The target was a Rieske domain-containing protein, or one domain of it: MFYVCKLDDLEIGDSIKLEQYKPPIAVIRGESGQVYAIDDTCTHAEASFCDGFVEGDTVECPLHMSVFCLKTGAPDNPPAIKAVATHIVNIKDGDVFIEVQR

The starting binder was an antibody Fv: VH: EVQLVQSGAEVKKPGASVKVSCKASGYTFTNTLLHWVRQAPGQGLEWIGGIKTGSGRTKYRRKFQGRVTMTADTSTSTVYMELSSLRSEDTAVYYCTRWSITDDGDLTAYWGQGTLVTVSS VL: DVQVTQSPSSLSASVGDRVTITCRSSQSLLDSDGDNVLSWYLHKPGKAPQLLIYGASDRASGVPDRFSGSGSGTDFTLTISSLQPEDFATYYCLQLLYPPDTFGQGTKVEIK

Here is the predicted structure of the unmutated complex.
Amino acid sequence: MFYVCKLDDLEIGDSIKLEQYKPPIAVIRGESGQVYAIDDTCTHAEASFCDGFVEGDTVECPLHMSVFCLKTGAPDNPPAIKAVATHIVNIKDGDVFIEVQR
Amino acid sequence: EVQLVQSGAEVKKPGASVKVSCKASGYTFTNTLLHWVRQAPGQGLEWIGGIKTGSGRTKYRRKFQGRVTMTADTSTSTVYMELSSLRSEDTAVYYCTRWSITDDGDLTAYWGQGTLVTVSS
Amino acid sequence: DVQVTQSPSSLSASVGDRVTITCRSSQSLLDSDGDNVLSWYLHKPGKAPQLLIYGASDRASGVPDRFSGSGSGTDFTLTISSLQPEDFATYYCLQLLYPPDTFGQGTKVEIK
């Protein structure tokens, strides 16, 4: 488990890039208030989801309008066709942790 | 069953505007991408732009920038495309379309029935 | 913008003929994963376009086996192995890798 941040410090639609991993991991708070962790690099193009656009519990690649489900990592539309890896998020006493699934 | 149902044909004069609707059903409408494509008589298919339905974020082909506005109404699951300063060259069939990735990872395309817009004096 | 050029612009063929249409892109359509981001569409007057091929070579659901796609990078081919009466239409390639999305100018397949 890796400590990320306090939940209250991660606003709706905000993200944190964990650059110590390869590829990096994006920790993103969706509009539902849920926190998700996905590989940060868009499968279609070498773009960071931390620069992307969060809408509902999805993120849009900043280079193209491909939309990815934060829960499953699956793209909804082309040009991306491959899912990104997802990781386990644990929230404990207002602290956000991740468990990397690689 | 996914359906995209468009508004009926329009006849307009040069300089006017047209607003075409596209009502979606059979899938979760919000936070998805919908495109507009047209075909003028004797011409090929031309991508106009796209809209992300929840946020209303849009991307337009450069030649339409400044004349096209796309909007979405999530309460009615409807997207609109408004094209202003119409010219005879804008006479075309306008399609809304969704290109989606299935759970199996396959690409599927859904198209509206098309809306004929005629621009004439 | 990426230019996508089809050849030929039109062709005449008989039922049962093998038809080959080419699409050439001004830039490689290989993405960072090595996948080709190119689709083929069929369009008939009065009907919505129909997706045939995506990813350069993957057949869309419900598309008959006589349609196949091949090629990589900048050069792509749509092949109809045995032309059927319903295949007389205009065919378009579409690149989705670089905005704006770009259709080829079309290839009209006519009855001889």

Binder residues carry the prefix H: for the heavy chain or L: for the light, and target residues have none. Numbering is sequential along each chain.

The site spanned strands and loops. On the strands, acidic E55 and E60 lay near F53 and V67, facing the basic H:K52 and H:R57 of CDR-H2. A proline-rich loop from P75 to K82 met CDR-H3 and parts of the light chain, while other loops presented H44, H64 and M65.

All structures here were computed, and every change in binding reflects a model's assessment of them rather than a measurement. Each variant was made from, and compared with, the best design so far, called the template.

The first variant changed I to T at position H:101 in CDR-H3. The isoleucine lay against P75, D76, N77, P78 and I81, with a hydrogen bond between its backbone and that of D76. Predicted affinity fell. No reliable pose emerged, but a smaller, more polar threonine would probably cover this largely nonpolar stretch less well.

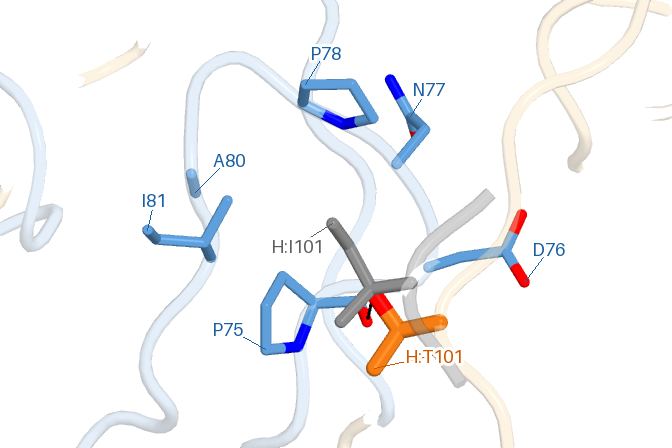
The edit of I to T at position H:101 is shown with the old side chain gray, the new one orange, and target residues including P75, D76, P78 and I81 blue. The close-ups each come from a single predicted structure, whose polar contacts are dashed; a bond that most other predictions lack is treated as absent in the text.

Next came T to H at position H:32 in CDR-H1, where the threonine only grazed D76. The variant scored below the template. Its placement was uncertain, and so faint an original contact does little to explain the loss.

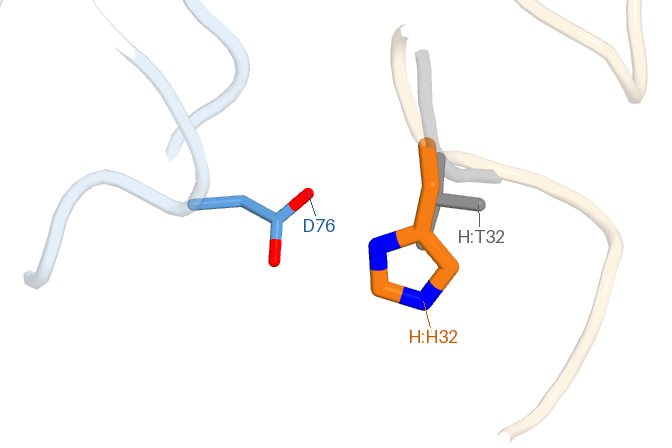
The edit of T to H at position H:32 appears beside target D76.

The neighboring leucine, which rested on M65 and N77, was changed from L to Q at position H:33. This was predicted to impair binding severely. The complex could not be modelled with confidence, though a flexible, polar amide may be a poor partner for the hydrophobic M65.

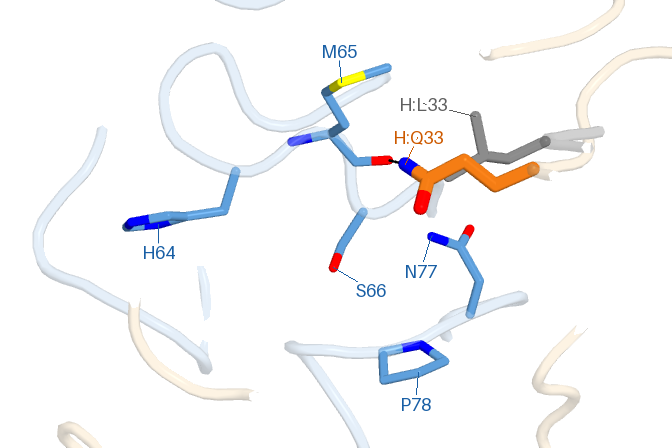
Target H64, M65, N77 and P78 accompany L to Q at position H:33.

One variant combined R to E at position H:57 with L to N at position L:96. The arginine lay against F53 and formed a salt bridge with E60, while the CDR-L3 leucine touched P78. The pair ranked worse and gave no dependable pose. Glutamate could be repelled by E60, and asparagine would offer P78 less nonpolar surface, but the two effects could not be separated.

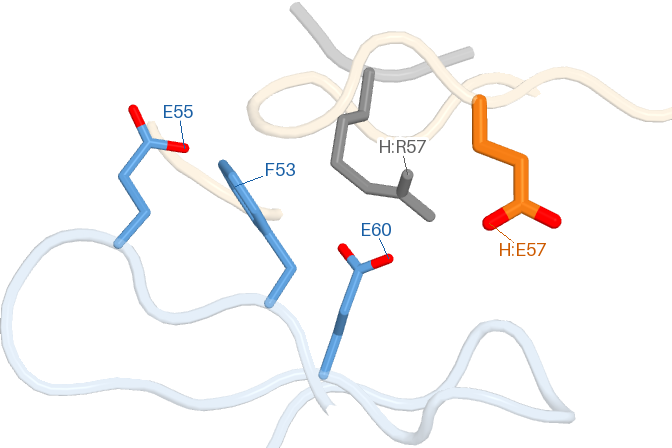
The edit of R to E at position H:57 is drawn with target F53, E55 and E60.

The same arginine, with its contacts to F53 and E60, was then edited alone, from R to P at position H:57. Predicted affinity dropped. The new geometry was unresolved, but proline lacks the reach and charge for a salt bridge and may also strain the loop.

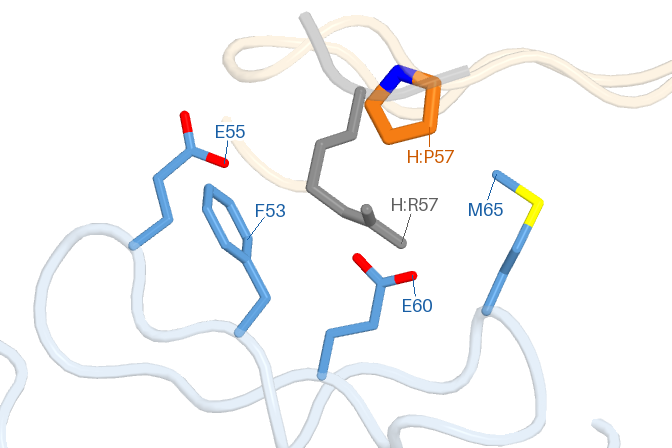
Target F53, E55, E60 and M65 are shown around R to P at position H:57.

Back in CDR-H3, I to E at position H:101 replaced the side chain that spanned P75 through P78 and reached I81. This variant scored far below the template, with no trustworthy pose. Like threonine, glutamate gave up hydrophobic surface, and a negative charge near D76 could account for the larger penalty.

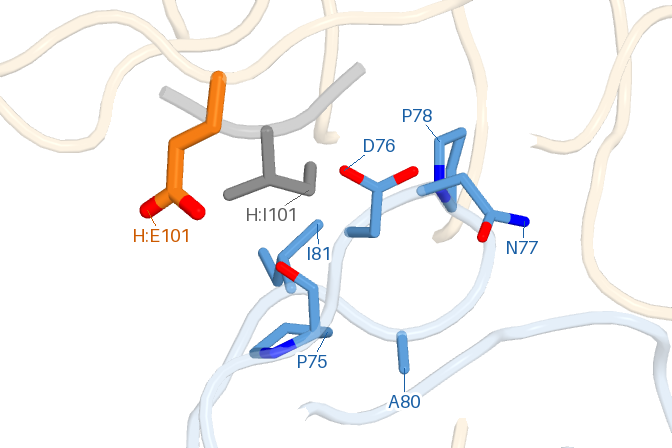
The variant with I to E at position H:101 is overlaid on the template's pose, near target P75, D76, P78 and I81.

The following variant joined N to V at position H:31 with R to N at position H:57. H:N31 had touched E55, and H:R57 had engaged F53 and E60. Predicted affinity fell sharply. Neither new residue could be placed reliably. Losing both a polar group and a positive charge opposite the acidic patch was a plausible cause, with each edit's share unknown.

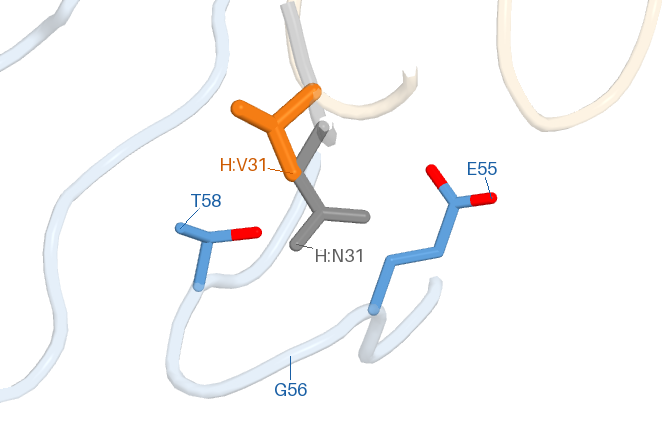
The edit of N to V at position H:31 appears with target E55, G56 and T58.

Two basic residues changed together in K to L at position H:59 and R to N at position H:98. The lysine had leaned on M65, and the arginine had made a salt bridge with D76. The combination was predicted to impair binding. Its structure remained uncertain. Depriving D76 of its charged partner may have mattered, as may the change beside M65.

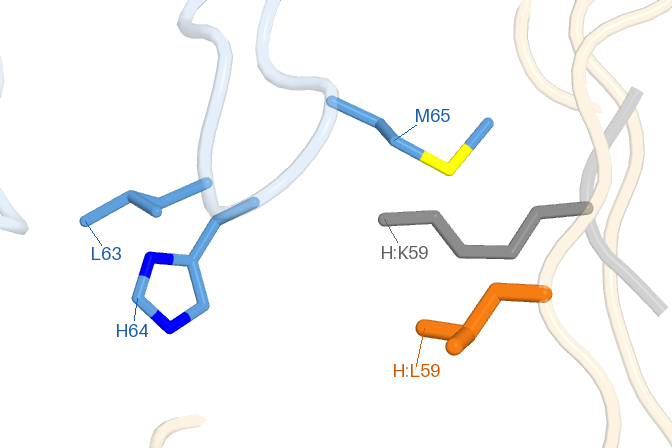
Target L63, H64 and M65 are drawn with K to L at position H:59.

The edit of L to I at position H:33 exchanged the residue touching M65 and N77 for its isomer. It ranked worse, and no convincing pose was found. Since size and hydrophobicity were preserved, shape was the likely issue: isoleucine branches closer to the backbone and may not present its bulk where the target lies.

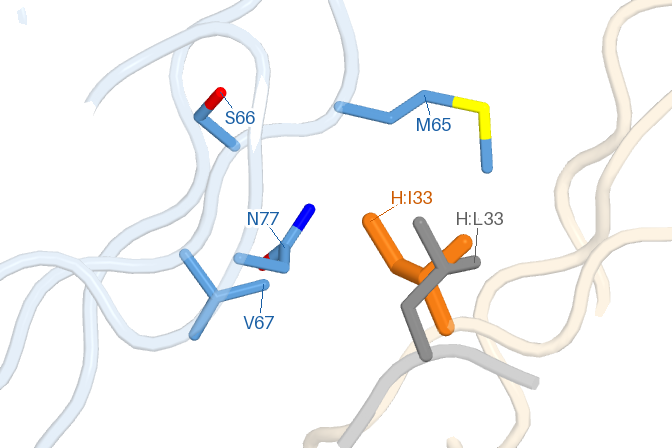
The edit of L to I at position H:33 is shown near target M65, V67 and N77.

In CDR-L1, S to H at position L:32 replaced a serine that lightly brushed T43, H44, A45 and E46. Predicted affinity was essentially unchanged, and the template was kept. The histidine settled against T43, H44 and A45 and made a backbone-to-backbone hydrogen bond with H44. Elsewhere H:K52 lost its packing against E55, which may have offset any gain.

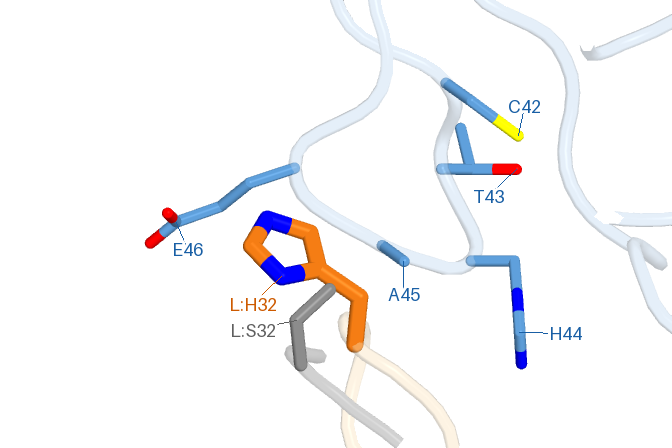
Target C42 through E46 appear alongside S to H at position L:32.

Another variant paired R to K at position H:98 with S to K at position L:32, altering the salt-bridge partner of D76 and the serine skimming T43 through E46. It scored below the template and could not be positioned with confidence. Lysine may have matched D76 less well than the longer arginine, or the added light-chain charge may have been unwelcome.

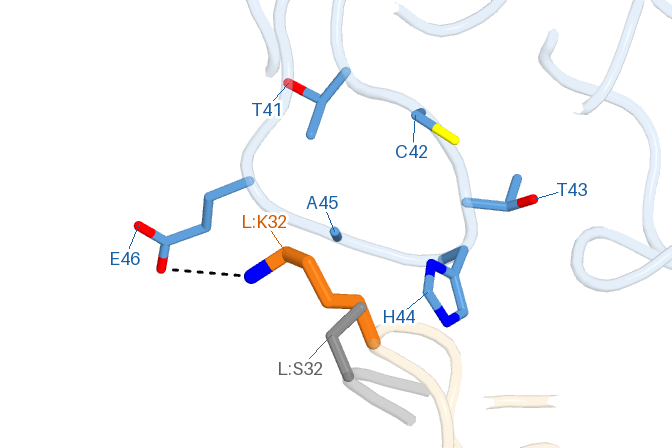
The edit of S to K at position L:32 is drawn with target T41 through E46.

Then came L to Y at position H:33, again replacing the leucine against M65 and N77. Predicted affinity rose, and this variant became the template. The tyrosine lay against E60, M65 and V67 and formed a hydrogen bond with E60. In addition, H:R57 gained a salt bridge with E55, and L:P99 shifted its contact from H64 to M65. Tyrosine apparently supplied what neither glutamine nor isoleucine could: a broad ring for the nonpolar surface, tipped with a hydroxyl able to reach the acid beside it.

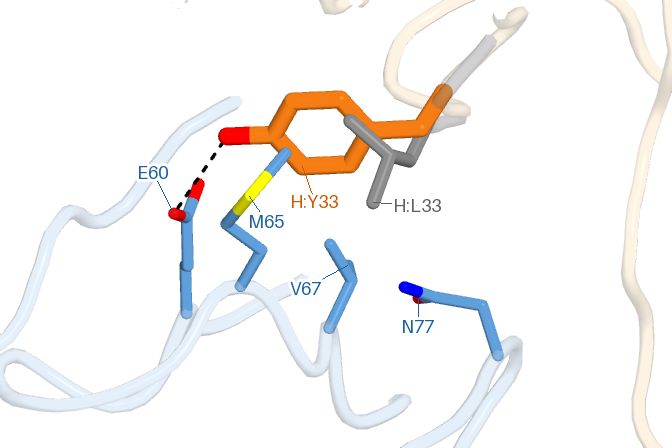
Target E60, M65, V67 and N77 are shown with L to Y at position H:33.

With H:Y33 in place, R to N at position H:57 was tested alone. The arginine now bridged to both E55 and E60 while touching F53. The variant ranked worse. Asparagine kept no consistent contact with the target, probably because it was too short and carried no charge.

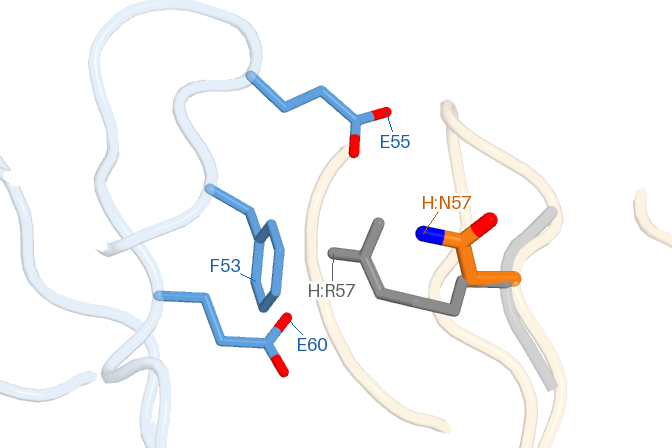
The edit of R to N at position H:57 appears near target F53, E55 and E60.

The next variant carried L to M at position H:107 and S to N at position L:32. The leucine rested on P78. In this template the serine touched A45 and made hydrogen bonds to the backbone of T43, H44 and A45. The pair was predicted to improve binding, and both edits were carried forward. Methionine stayed on P78, while asparagine lay along T43, H44 and A45 and made a hydrogen bond to the C42 backbone. H:K59 also regained contact with M65. A closer fit to either loop could explain the gain, so neither edit can take sole credit.

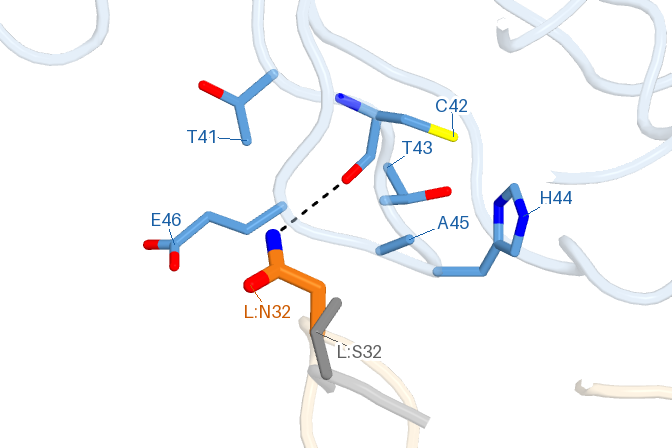
Target T41 through E46 accompany S to N at position L:32.

On this template, R to P at position H:57 was tried again, removing the side chain that met F53, E55 and E60. Predicted affinity fell. Proline made no lasting contact with the target, suggesting that the edits adopted elsewhere had not made the salt bridges dispensable.

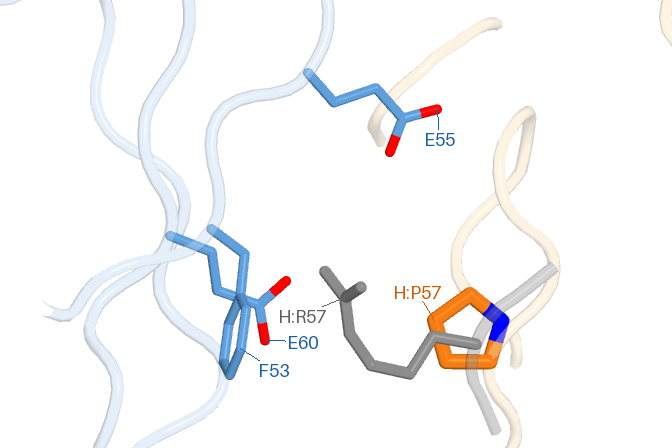
The edit of R to P at position H:57 is shown with target F53, E55 and E60.

In CDR-L3, Y to E at position L:98 replaced a tyrosine with no persistent target contact. The variant scored about level with the template and was not adopted. Glutamate touched H64 and formed a hydrogen bond with it, and L:L97 gained a backbone hydrogen bond to H44. These bonds may only have repaid the cost of drawing a charged group out of water.

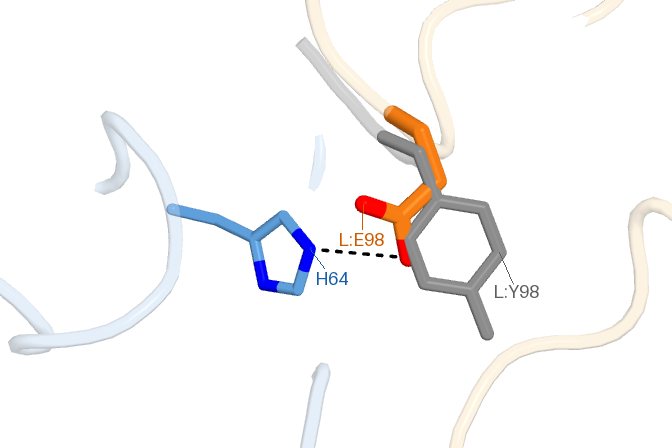
Target H64 is drawn beside Y to E at position L:98.

The arginine facing F53, E55 and E60 was also changed from R to H at position H:57. This was predicted to impair binding. Histidine did not engage the target steadily. Although its ring might in principle pair with F53, it is shorter than arginine and mostly neutral, and so probably served the glutamates poorly.

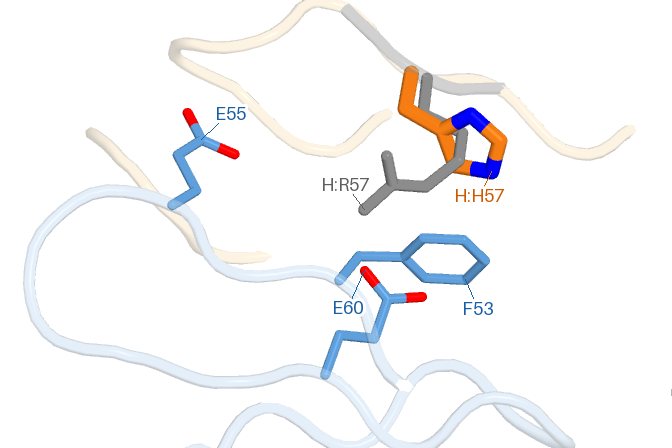
The edit of R to H at position H:57 appears with target F53, E55 and E60.

In CDR-H2, G to T at position H:50 added a side chain where glycine had made no regular contact with the target. The variant scored above the template and replaced it. Threonine reached M65, while H:S55 lost its hydrogen bond to E55. Filling space beside the methionine seemingly outweighed that polar contact.

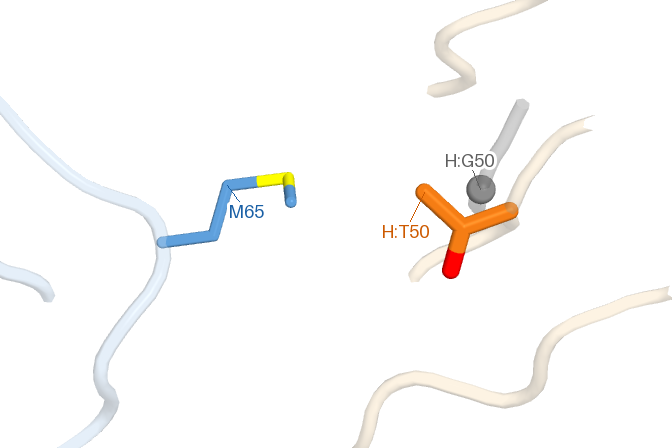
Target M65 is shown next to G to T at position H:50.

That variant was the best overall, combining H:Y33, H:T50, H:M107 and L:N32. It ranked far better than the start, and its interface was predicted with confidence.

Its sequence was: VH: EVQLVQSGAEVKKPGASVKVSCKASGYTFTNTYLHWVRQAPGQGLEWIGTIKTGSGRTKYRRKFQGRVTMTADTSTSTVYMELSSLRSEDTAVYYCTRWSITDDGDMTAYWGQGTLVTVSS VL: DVQVTQSPSSLSASVGDRVTITCRSSQSLLDNDGDNVLSWYLHKPGKAPQLLIYGASDRASGVPDRFSGSGSGTDFTLTISSLQPEDFATYYCLQLLYPPDTFGQGTKVEIK

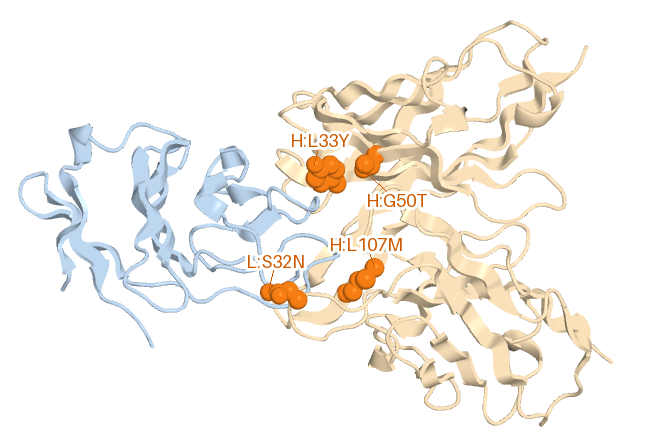
The whole final complex is shown with the target pale blue, the binder pale orange, and side chains that differ from the start as orange spheres.

For this target, the predictions favored long, positively charged side chains opposite E55 and E60, supplied by H:K52 and H:R57. Every variant that replaced H:R57 ranked worse. Around M65 and V67 they favored well-shaped packing, with tyrosine at H:33 also bonding to E60 and threonine at H:50 adding contact with M65. Glutamine and isoleucine at H:33 were both disfavored.

The proline-rich loop was best matched by hydrophobic residues: H:I101 along its length, H:W99, H:M107 and L:L96 around P78, and L:V37 on P79. Of these, only H:101 was tested alone, and it tolerated neither threonine nor, especially, glutamate. Salt bridges from H:R98 to D76 and from L:D35 to K82 flanked that patch. Asparagine at L:32 fitted the H44 loop, though support for it, as for H:R98, came from paired edits, and extra contacts at H44 or H64 did not by themselves raise predicted affinity.

Overall, the predictions favored keeping the basic residues and the hydrophobic cover on P78, packing more fully around M65, and avoiding shorter or acidic replacements opposite the target's own acids.